Client: The target is a helix-turn-helix type 11 domain-containing protein from Halalkalicoccus.

Target sequence: MERKRDDSGKFVPQVTDERVLDALGEGTLSAQQVADKLGCSRQAADRRLRNLLEDGTVEKHTFGPRSVAWSLTDELQDVVCEGESDDE

Starting minibinder: SEEREMYIAIVDELIAANPEASEEGARRALRLIKEGVSREEAIRMIAAEFLEKYAPQYSPEVQEQLLEEMTKPYEILVEYAEEEEAAEAAQQ

In silico complex, binder last:
């Protein structure tokens, strides 16, 4: 059983929204590709992607009956570029 | 919240540790749905059964929290079963 904890003993989840968004910063990925990058199951990655879709931070692209890919929205990509520092 | 994230992590681990049971449960839920059980009810029934079998170490109160977090993963697993079924039909 693997549970990651920080220096203070707080639970640190392996699959997070931030890690999913980081993976998508590299381009458009399927749920399985996100899962491979995070070291989790397809279902676990898919759960995060669907949640992010509801939040409006990612887009879902359907290319065929069983071909789905995910990307950051244009708005989120712009925000990520602007929100990279504390100078705001 | 940290507590909810912990329950999600437990659910994800239980599914990953029991892949055959999870897949069979998803197929059973899909069969119930086709027989007229509501999708929500079929998923909750199968998720509750799964937790009772594979998470007996947790108190009833914790099992209720895990069940709340298990419904979305099982919906996804049912969709995978639906995709598999559709792919097999397309090969006919």
């Amino acid at each position: 059983m693997e549970r990651k904890r920080d220096d203070s003993g707080k639970f640190v989840p392996q699959v997070t929204d931030e890690r999913v968004l980081d993976a998508l910063g590299e381009g458009t990925l399927s749920a399985q590709q996100v899962a491979d990058k995070l070291g989790c199951s397809r279902q676990a990655a898919d759960r995060r992607l669907r949640n992010l879709l509801e939040d409006g931070t990612v887009e879902k692209h359907t290319f065929g009956p069983r071909s789905v890919a995910w990307s950051l929205t244009d708005e989120l990509q712009d925000v990520v570029c602007e929100g990279e520092s504390d100078d705001e | 919240s940290e507590e909810r994230e912990m329950y999600i992590a437990i659910v994800d681990e239980l599914i990953a540790a029991n892949p055959e049971a999870s897949e069979e449960g998803a197929r059973r839920a899909l069969r119930l749905i086709k027989e007229g059980v509501s999708r929500e009810e079929a998923i909750r029934m199968i998720a509750a059964e799964f937790l009772e079998k594979y998470a007996p170490q947790y108190s009833p109160e914790v099992q209720e929290q895990l069940l709340e977090e298990m419904t979305k993963p099982y919906e996804i697993l049912v969709e995978y079963a639906e995709e598999e079924e559709a792919a097999e039909a397309a090969q006919q």

Consultant: Every structure and outcome here is a computed prediction, and none has been tested experimentally.

Client: The first design makes the binder replacements K72P and P73N. How does it fare?

Consultant: The calculation favors it. Both positions are in helix 4, where Pro72 rests against target Arg47 as the lysine did. Asn73 keeps the old proline's contacts with target Gln43 and Arg47 and adds hydrogen bonds to both. Its polar amide plausibly suits these partners, though the credit cannot be split between the replacements. The pair becomes the baseline, despite losses elsewhere that include binder Glu13's salt bridge to target Arg3.

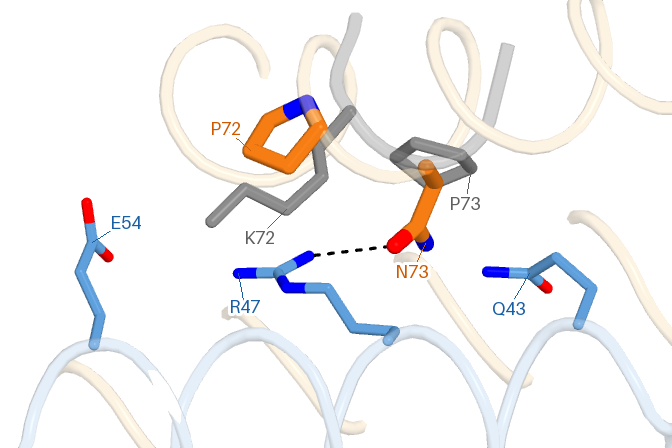
Binder replacements K72P and P73N, with old side chains in gray, new ones in orange, and target Gln43, Arg47 and Glu54 in blue. Only one of the repeated predictions is pictured each time, with dashes for its possible hydrogen bonds; a bond that most other predictions lack is treated as absent in the text.

Client: What about adding M6W and I76Y?

Consultant: That is predicted to be very harmful. Binder Met6, in helix 1, has no consistent partner, but Ile76, in helix 4, nestles among target Gln43, Asp46, Arg47 and Arg50. A tyrosine may be too large for that space. The design cannot be placed reliably on the target, so its new contacts are unknown.

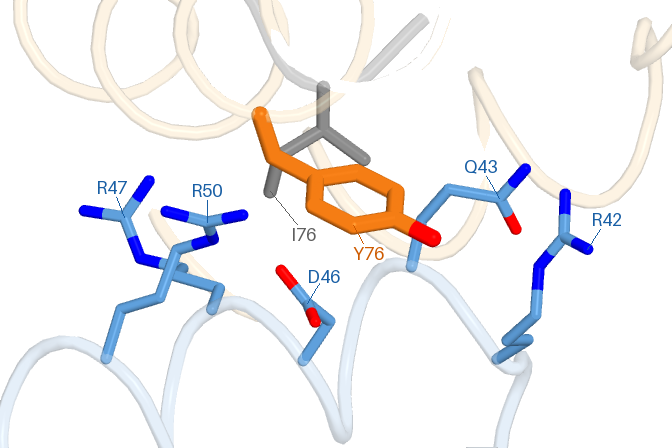
Binder replacement I76Y with target Arg42, Gln43, Asp46, Arg47 and Arg50.

Client: And E13I with Y58S?

Consultant: The calculation strongly disfavors them. In the baseline, Glu13 of helix 1 only grazes target Glu2 and Gln14, and the binder's loop residue Tyr58 has no lasting contact. No dependable binding arrangement emerges after the change, and those sparse contacts do not explain why.

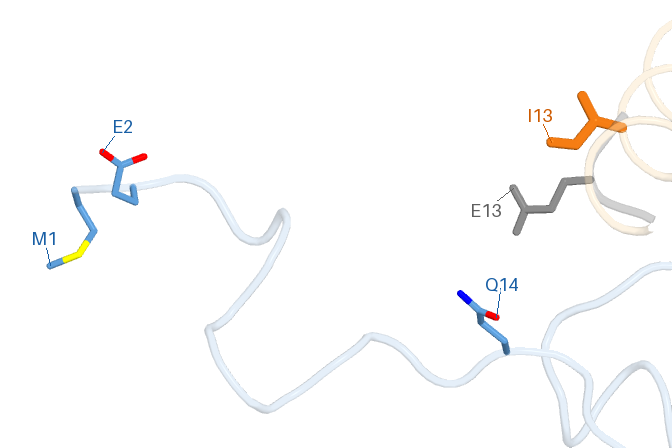
Binder replacement E13I with target Met1, Glu2 and Gln14.

Client: What happens with E5A and I76Y?

Consultant: This design is strongly disfavored, and its position on the target is uncertain. Alanine cannot make the salt bridge that binder Glu5, in helix 1, forms with target Arg48. Both designs containing Tyr76 fare badly, which suggests crowding there, although neither tests it alone.

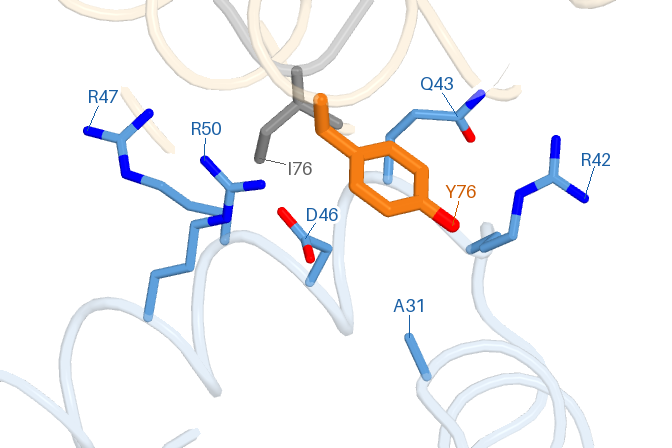
Binder replacement I76Y among target Ala31, Arg42, Gln43, Asp46, Arg47 and Arg50.

Client: How do R4Q and I8W, both in helix 1, compare with the baseline?

Consultant: They are predicted to be helpful, and both are carried forward. Binder Arg4 sits near the similarly positive target Arg47, whereas neutral Gln4 has no regular partner. Binder Ile8 lies against target Arg47 and Arg48, and Trp8 extends that contact to Asn51. A broad aromatic ring suits the flat, charged ends of arginines, so the gain could come from better packing, less repulsion or both.

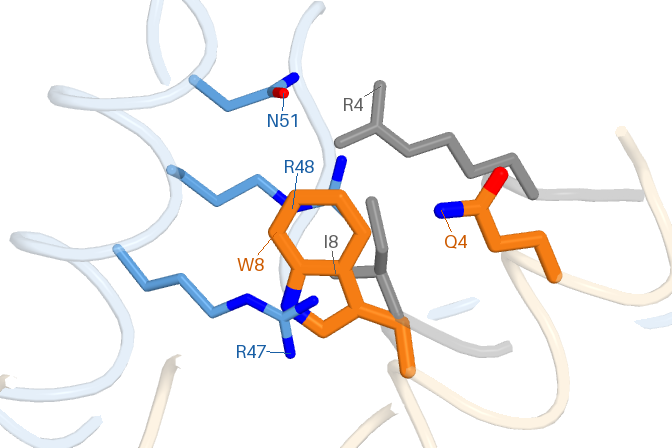
Binder replacements R4Q and I8W with target Arg47, Arg48 and Asn51.

Client: What do I10L and L77P do?

Consultant: They are predicted to do great harm. Binder Ile10, in helix 1, has no persistent target contact, while Leu77, in helix 4, leans on target Gln43. The modelled complex is too uncertain to show new contacts. Proline lacks the backbone hydrogen that helical hydrogen bonding needs, so it may distort helix 4 here, even though it is accepted at position 72.

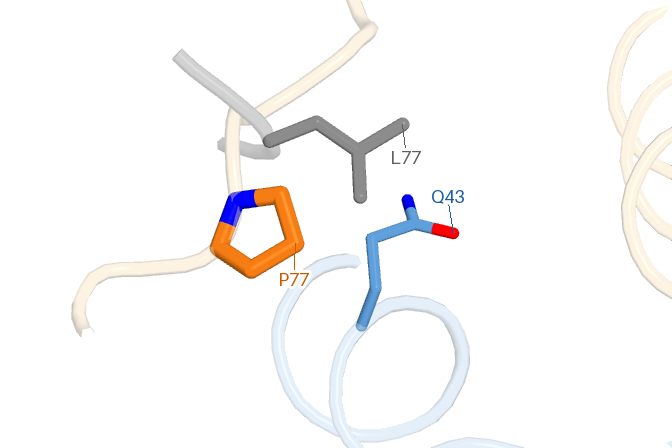
Binder replacement L77P, laid onto the baseline's pose, beside target Gln43.

Client: Suppose helix 4 takes E79D and Y80N.

Consultant: That is heavily disfavored by the calculation. Binder Glu79 forms a salt bridge with target Arg50, and Tyr80 lies against target Arg42 and Gln43 while hydrogen bonding to Asp46. Both replacements are shorter and may fail to reach those partners, but there is no trustworthy arrangement to confirm it.

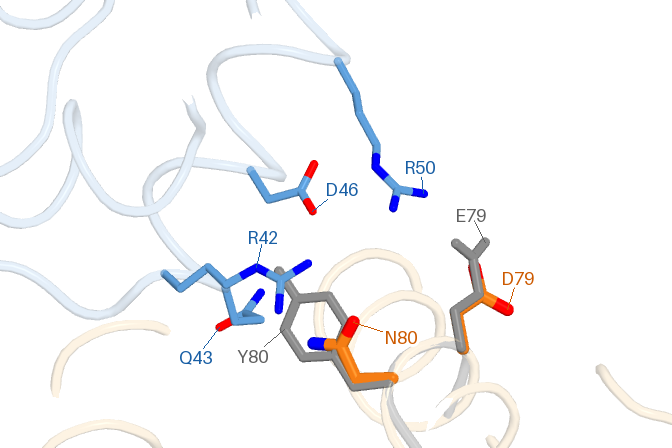
Binder replacements E79D and Y80N, overlaid on the baseline's pose, with target Arg42, Gln43, Asp46 and Arg50.

Client: What is the outcome for Q4R and V11T?

Consultant: The pair is favored and joins the baseline. Binder Arg4 returns to its place near the like charge of target Arg47, and Thr11, also in helix 1, only brushes that arginine, as the valine did. These contacts do not account for the gain. The reversal does suggest that the earlier benefit owed more to Trp8 than to removing Arg4.

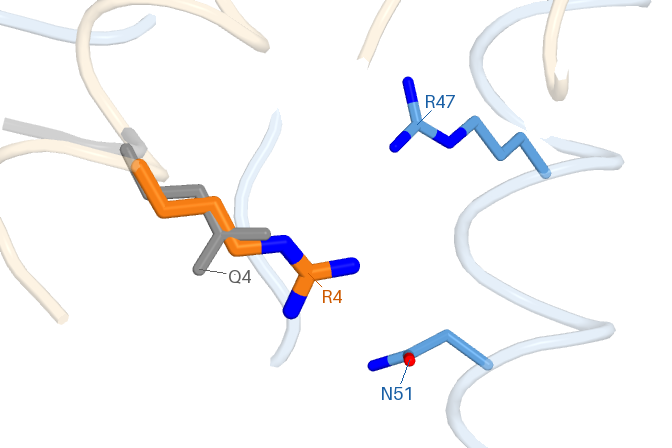
Binder replacement Q4R with target Arg47 and Asn51.

Client: How about W8E and P72D?

Consultant: The calculation disfavors them by a wide margin. Binder Glu8 still touches target Arg47 and Arg48 and forms a salt bridge with the latter, but it loses Asn51, and binder Glu5 loses its own bridge to Arg48. Asp72 meets target Arg47 as the proline did. The new acid at position 8 may simply take over a neighbor's partner while giving up the ring's surface.

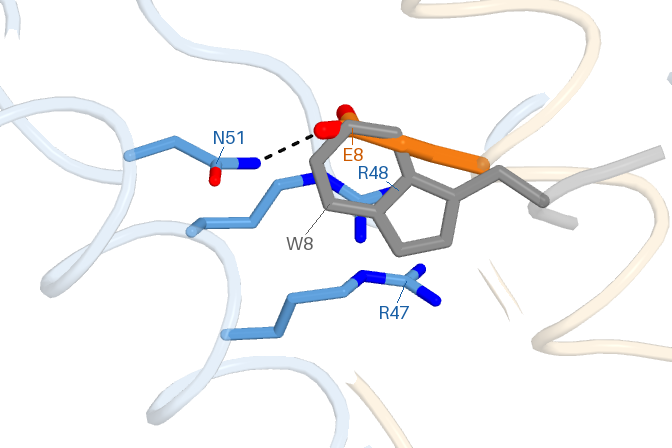
Binder replacement W8E with target Arg47, Arg48 and Asn51.

Client: And M6Y together with E83W?

Consultant: These are predicted to be harmless but no real improvement, so the baseline stands. Binder Tyr6 loses the methionine's faint contact with target Phe11. In helix 4, Trp83 trades a salt bridge to target Arg42 for packing against Arg66, and binder Tyr80 loses the hydrogen bond it makes to target Arg42 in this baseline. The new packing may offset those losses.

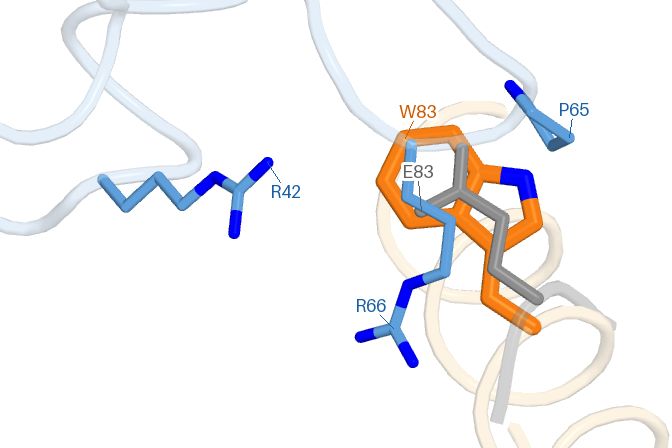
Binder replacement E83W with target Arg42, Pro65 and Arg66.

Client: What comes of W8Q and E13Y?

Consultant: They are predicted to be very harmful. Binder Gln8 keeps target Arg47 but lets go of Arg48 and Asn51. Binder Glu13 has regained its salt bridge to target Arg3 in this baseline, and Tyr13 exchanges it for contact with target Val12. Either loss could weaken the predicted hold of helix 1.

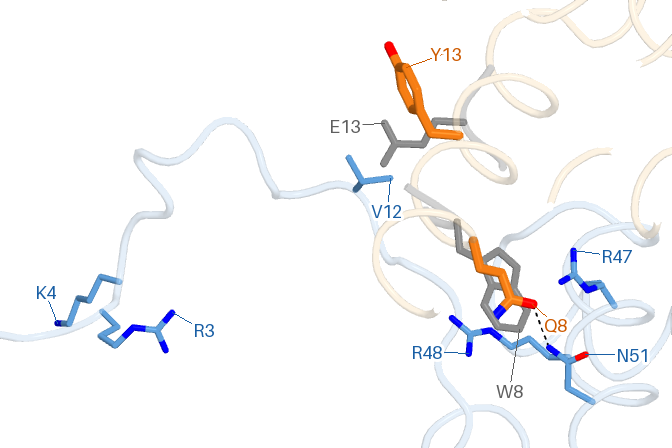
Binder replacements W8Q and E13Y with target Arg3, Val12, Arg47, Arg48 and Asn51.

Client: What if the replacements are E69W and P72W?

Consultant: The design is strongly disfavored. Binder Glu69, in helix 4, holds target Arg47 through a salt bridge and a backbone hydrogen bond, whereas Trp69 finds no stable partner. Binder Trp72 keeps target Arg47 and adds Asn51, and binder Asp12 gains a salt bridge to Arg47. Those gains apparently fail to make up for losing Glu69, though bulk at position 72 could itself be a cost.

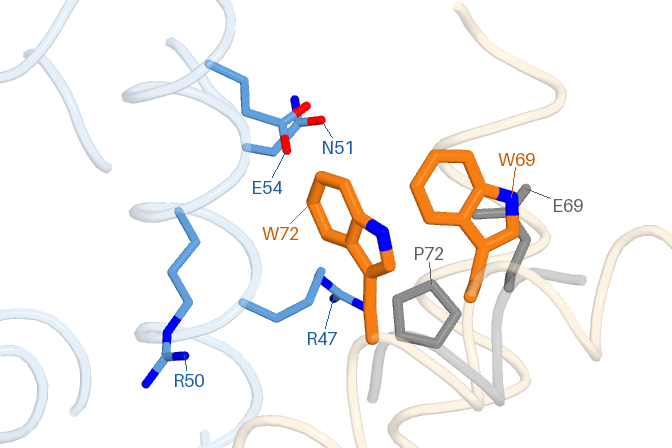
Binder replacements E69W and P72W with target Arg47, Arg50, Asn51 and Glu54.

Client: How does W8Y with E13S turn out?

Consultant: Substantial harm is predicted. Binder Tyr8 stays against target Arg47 and Arg48 but misses Asn51, and Ser13 loses the salt bridge to target Arg3 with nothing in return. The smaller ring, the missing charge or both may be responsible.

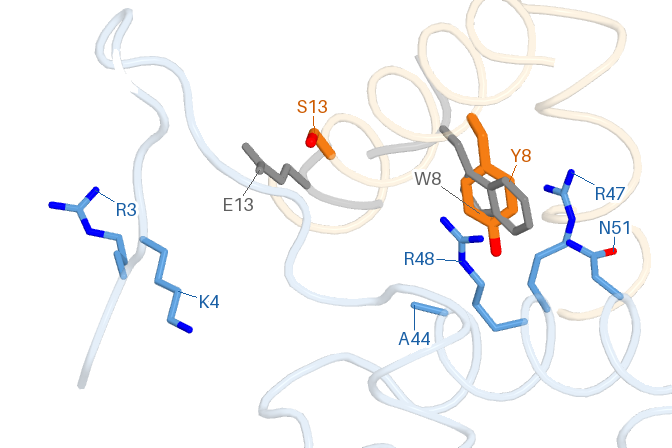
Binder replacements W8Y and E13S with target Arg3, Arg47, Arg48 and Asn51.

Client: And W8Y with P72Y?

Consultant: The calculation strongly disfavors this pairing too. Here binder Tyr8 contacts target Arg47 and Arg48 and hydrogen bonds to Asn51. However, Tyr72 gives up the proline's contact with target Arg47 and only skims Glu54, and the binder shifts on the target. A large ring at position 72 may fit poorly, and reaching Asn51 is evidently not enough.

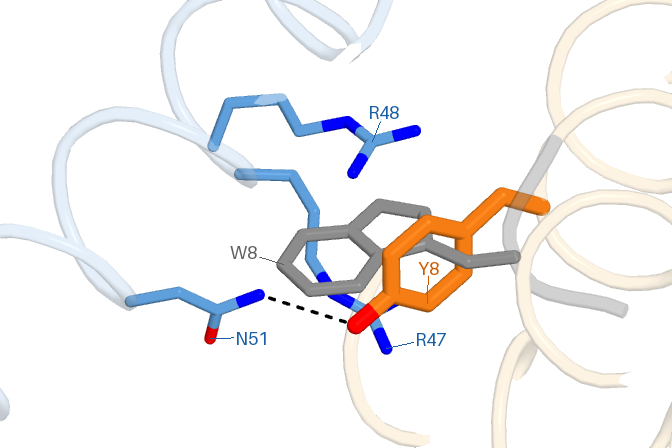
Binder replacement W8Y with target Arg47, Arg48 and Asn51.

Client: What is predicted for I15L and Y58M?

Consultant: They come out as harmful, though less severely. Binder Leu15, in helix 1, has the same marginal contact with target Gln43 as the isoleucine, and Met58 loses the tyrosine's light touch on target Arg3. Binder Asp12 gains contact with target Ala44. Such small changes leave the result unexplained.

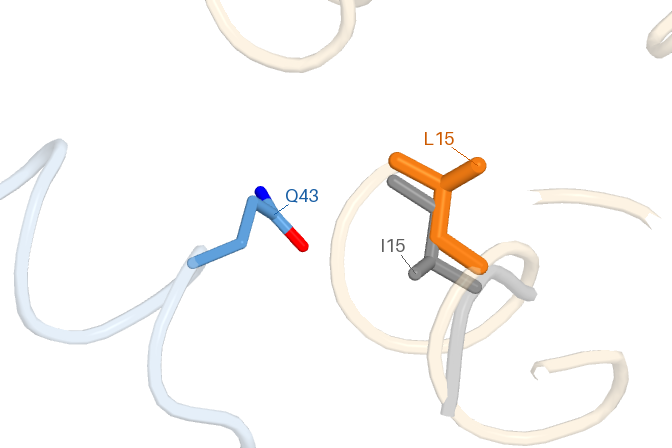
Binder replacement I15L beside target Gln43.

Client: What about M6W and Y80W?

Consultant: They are strongly disfavored by the calculation. Binder Trp6 settles against target Asp6, Lys10 and Phe11, where the methionine only grazed Phe11. Binder Trp80 touches target Arg42, Gln43 and Asp46 but lacks the tyrosine's hydrogen bonds. Binder Glu83 also loses its bridge to target Arg42, and Ile76 its contact with target Gln43. The added surface probably cannot replace that polar network.

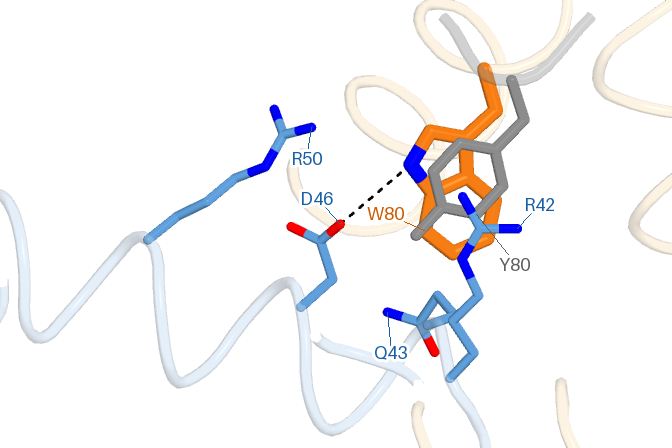
Binder replacement Y80W with target Arg42, Gln43, Asp46 and Arg50.

Client: Which design is best overall?

Consultant: The one carrying I8W, V11T, K72P and P73N, with position 4 back to its original arginine. The calculation strongly favors it over the start and predicts its interface with confidence.

Final sequence: SEEREMYWAITDELIAANPEASEEGARRALRLIKEGVSREEAIRMIAAEFLEKYAPQYSPEVQEQLLEEMTPNYEILVEYAEEEEAAEAAQQ

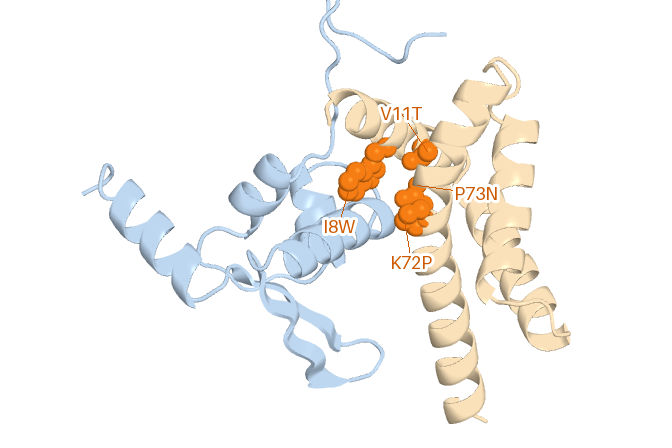
The whole final complex, with the target in pale blue, the binder in pale orange and side chains that differ from the start as orange spheres.

Client: So what does this target want from a binder?

Consultant: The predictions favor meeting its arginine-rich surface with packing residues and well-placed acids on helices 1 and 4. Binder Glu5, Glu13, Glu69, Glu79 and Glu83 pair with target Arg48, Arg3, Arg47, Arg50 and Arg42, respectively, although Glu83 appears replaceable.

On the binder, they also favor a broad tryptophan ring at 8 against target Arg47, Arg48 and Asn51, a compact residue at 72, a hydrogen-bonding amide at 73, aliphatic side chains at 76 and 77, and a tyrosine at 80 that hydrogen bonds to target Arg42 and Asp46.

They disfavor designs with smaller replacements for Trp8, large rings at 72 or 76, proline at 77, asparagine or tryptophan at 80, or no acid at 5, 13 or 69. Since the replacements come in pairs, each preference for a single position remains an inference.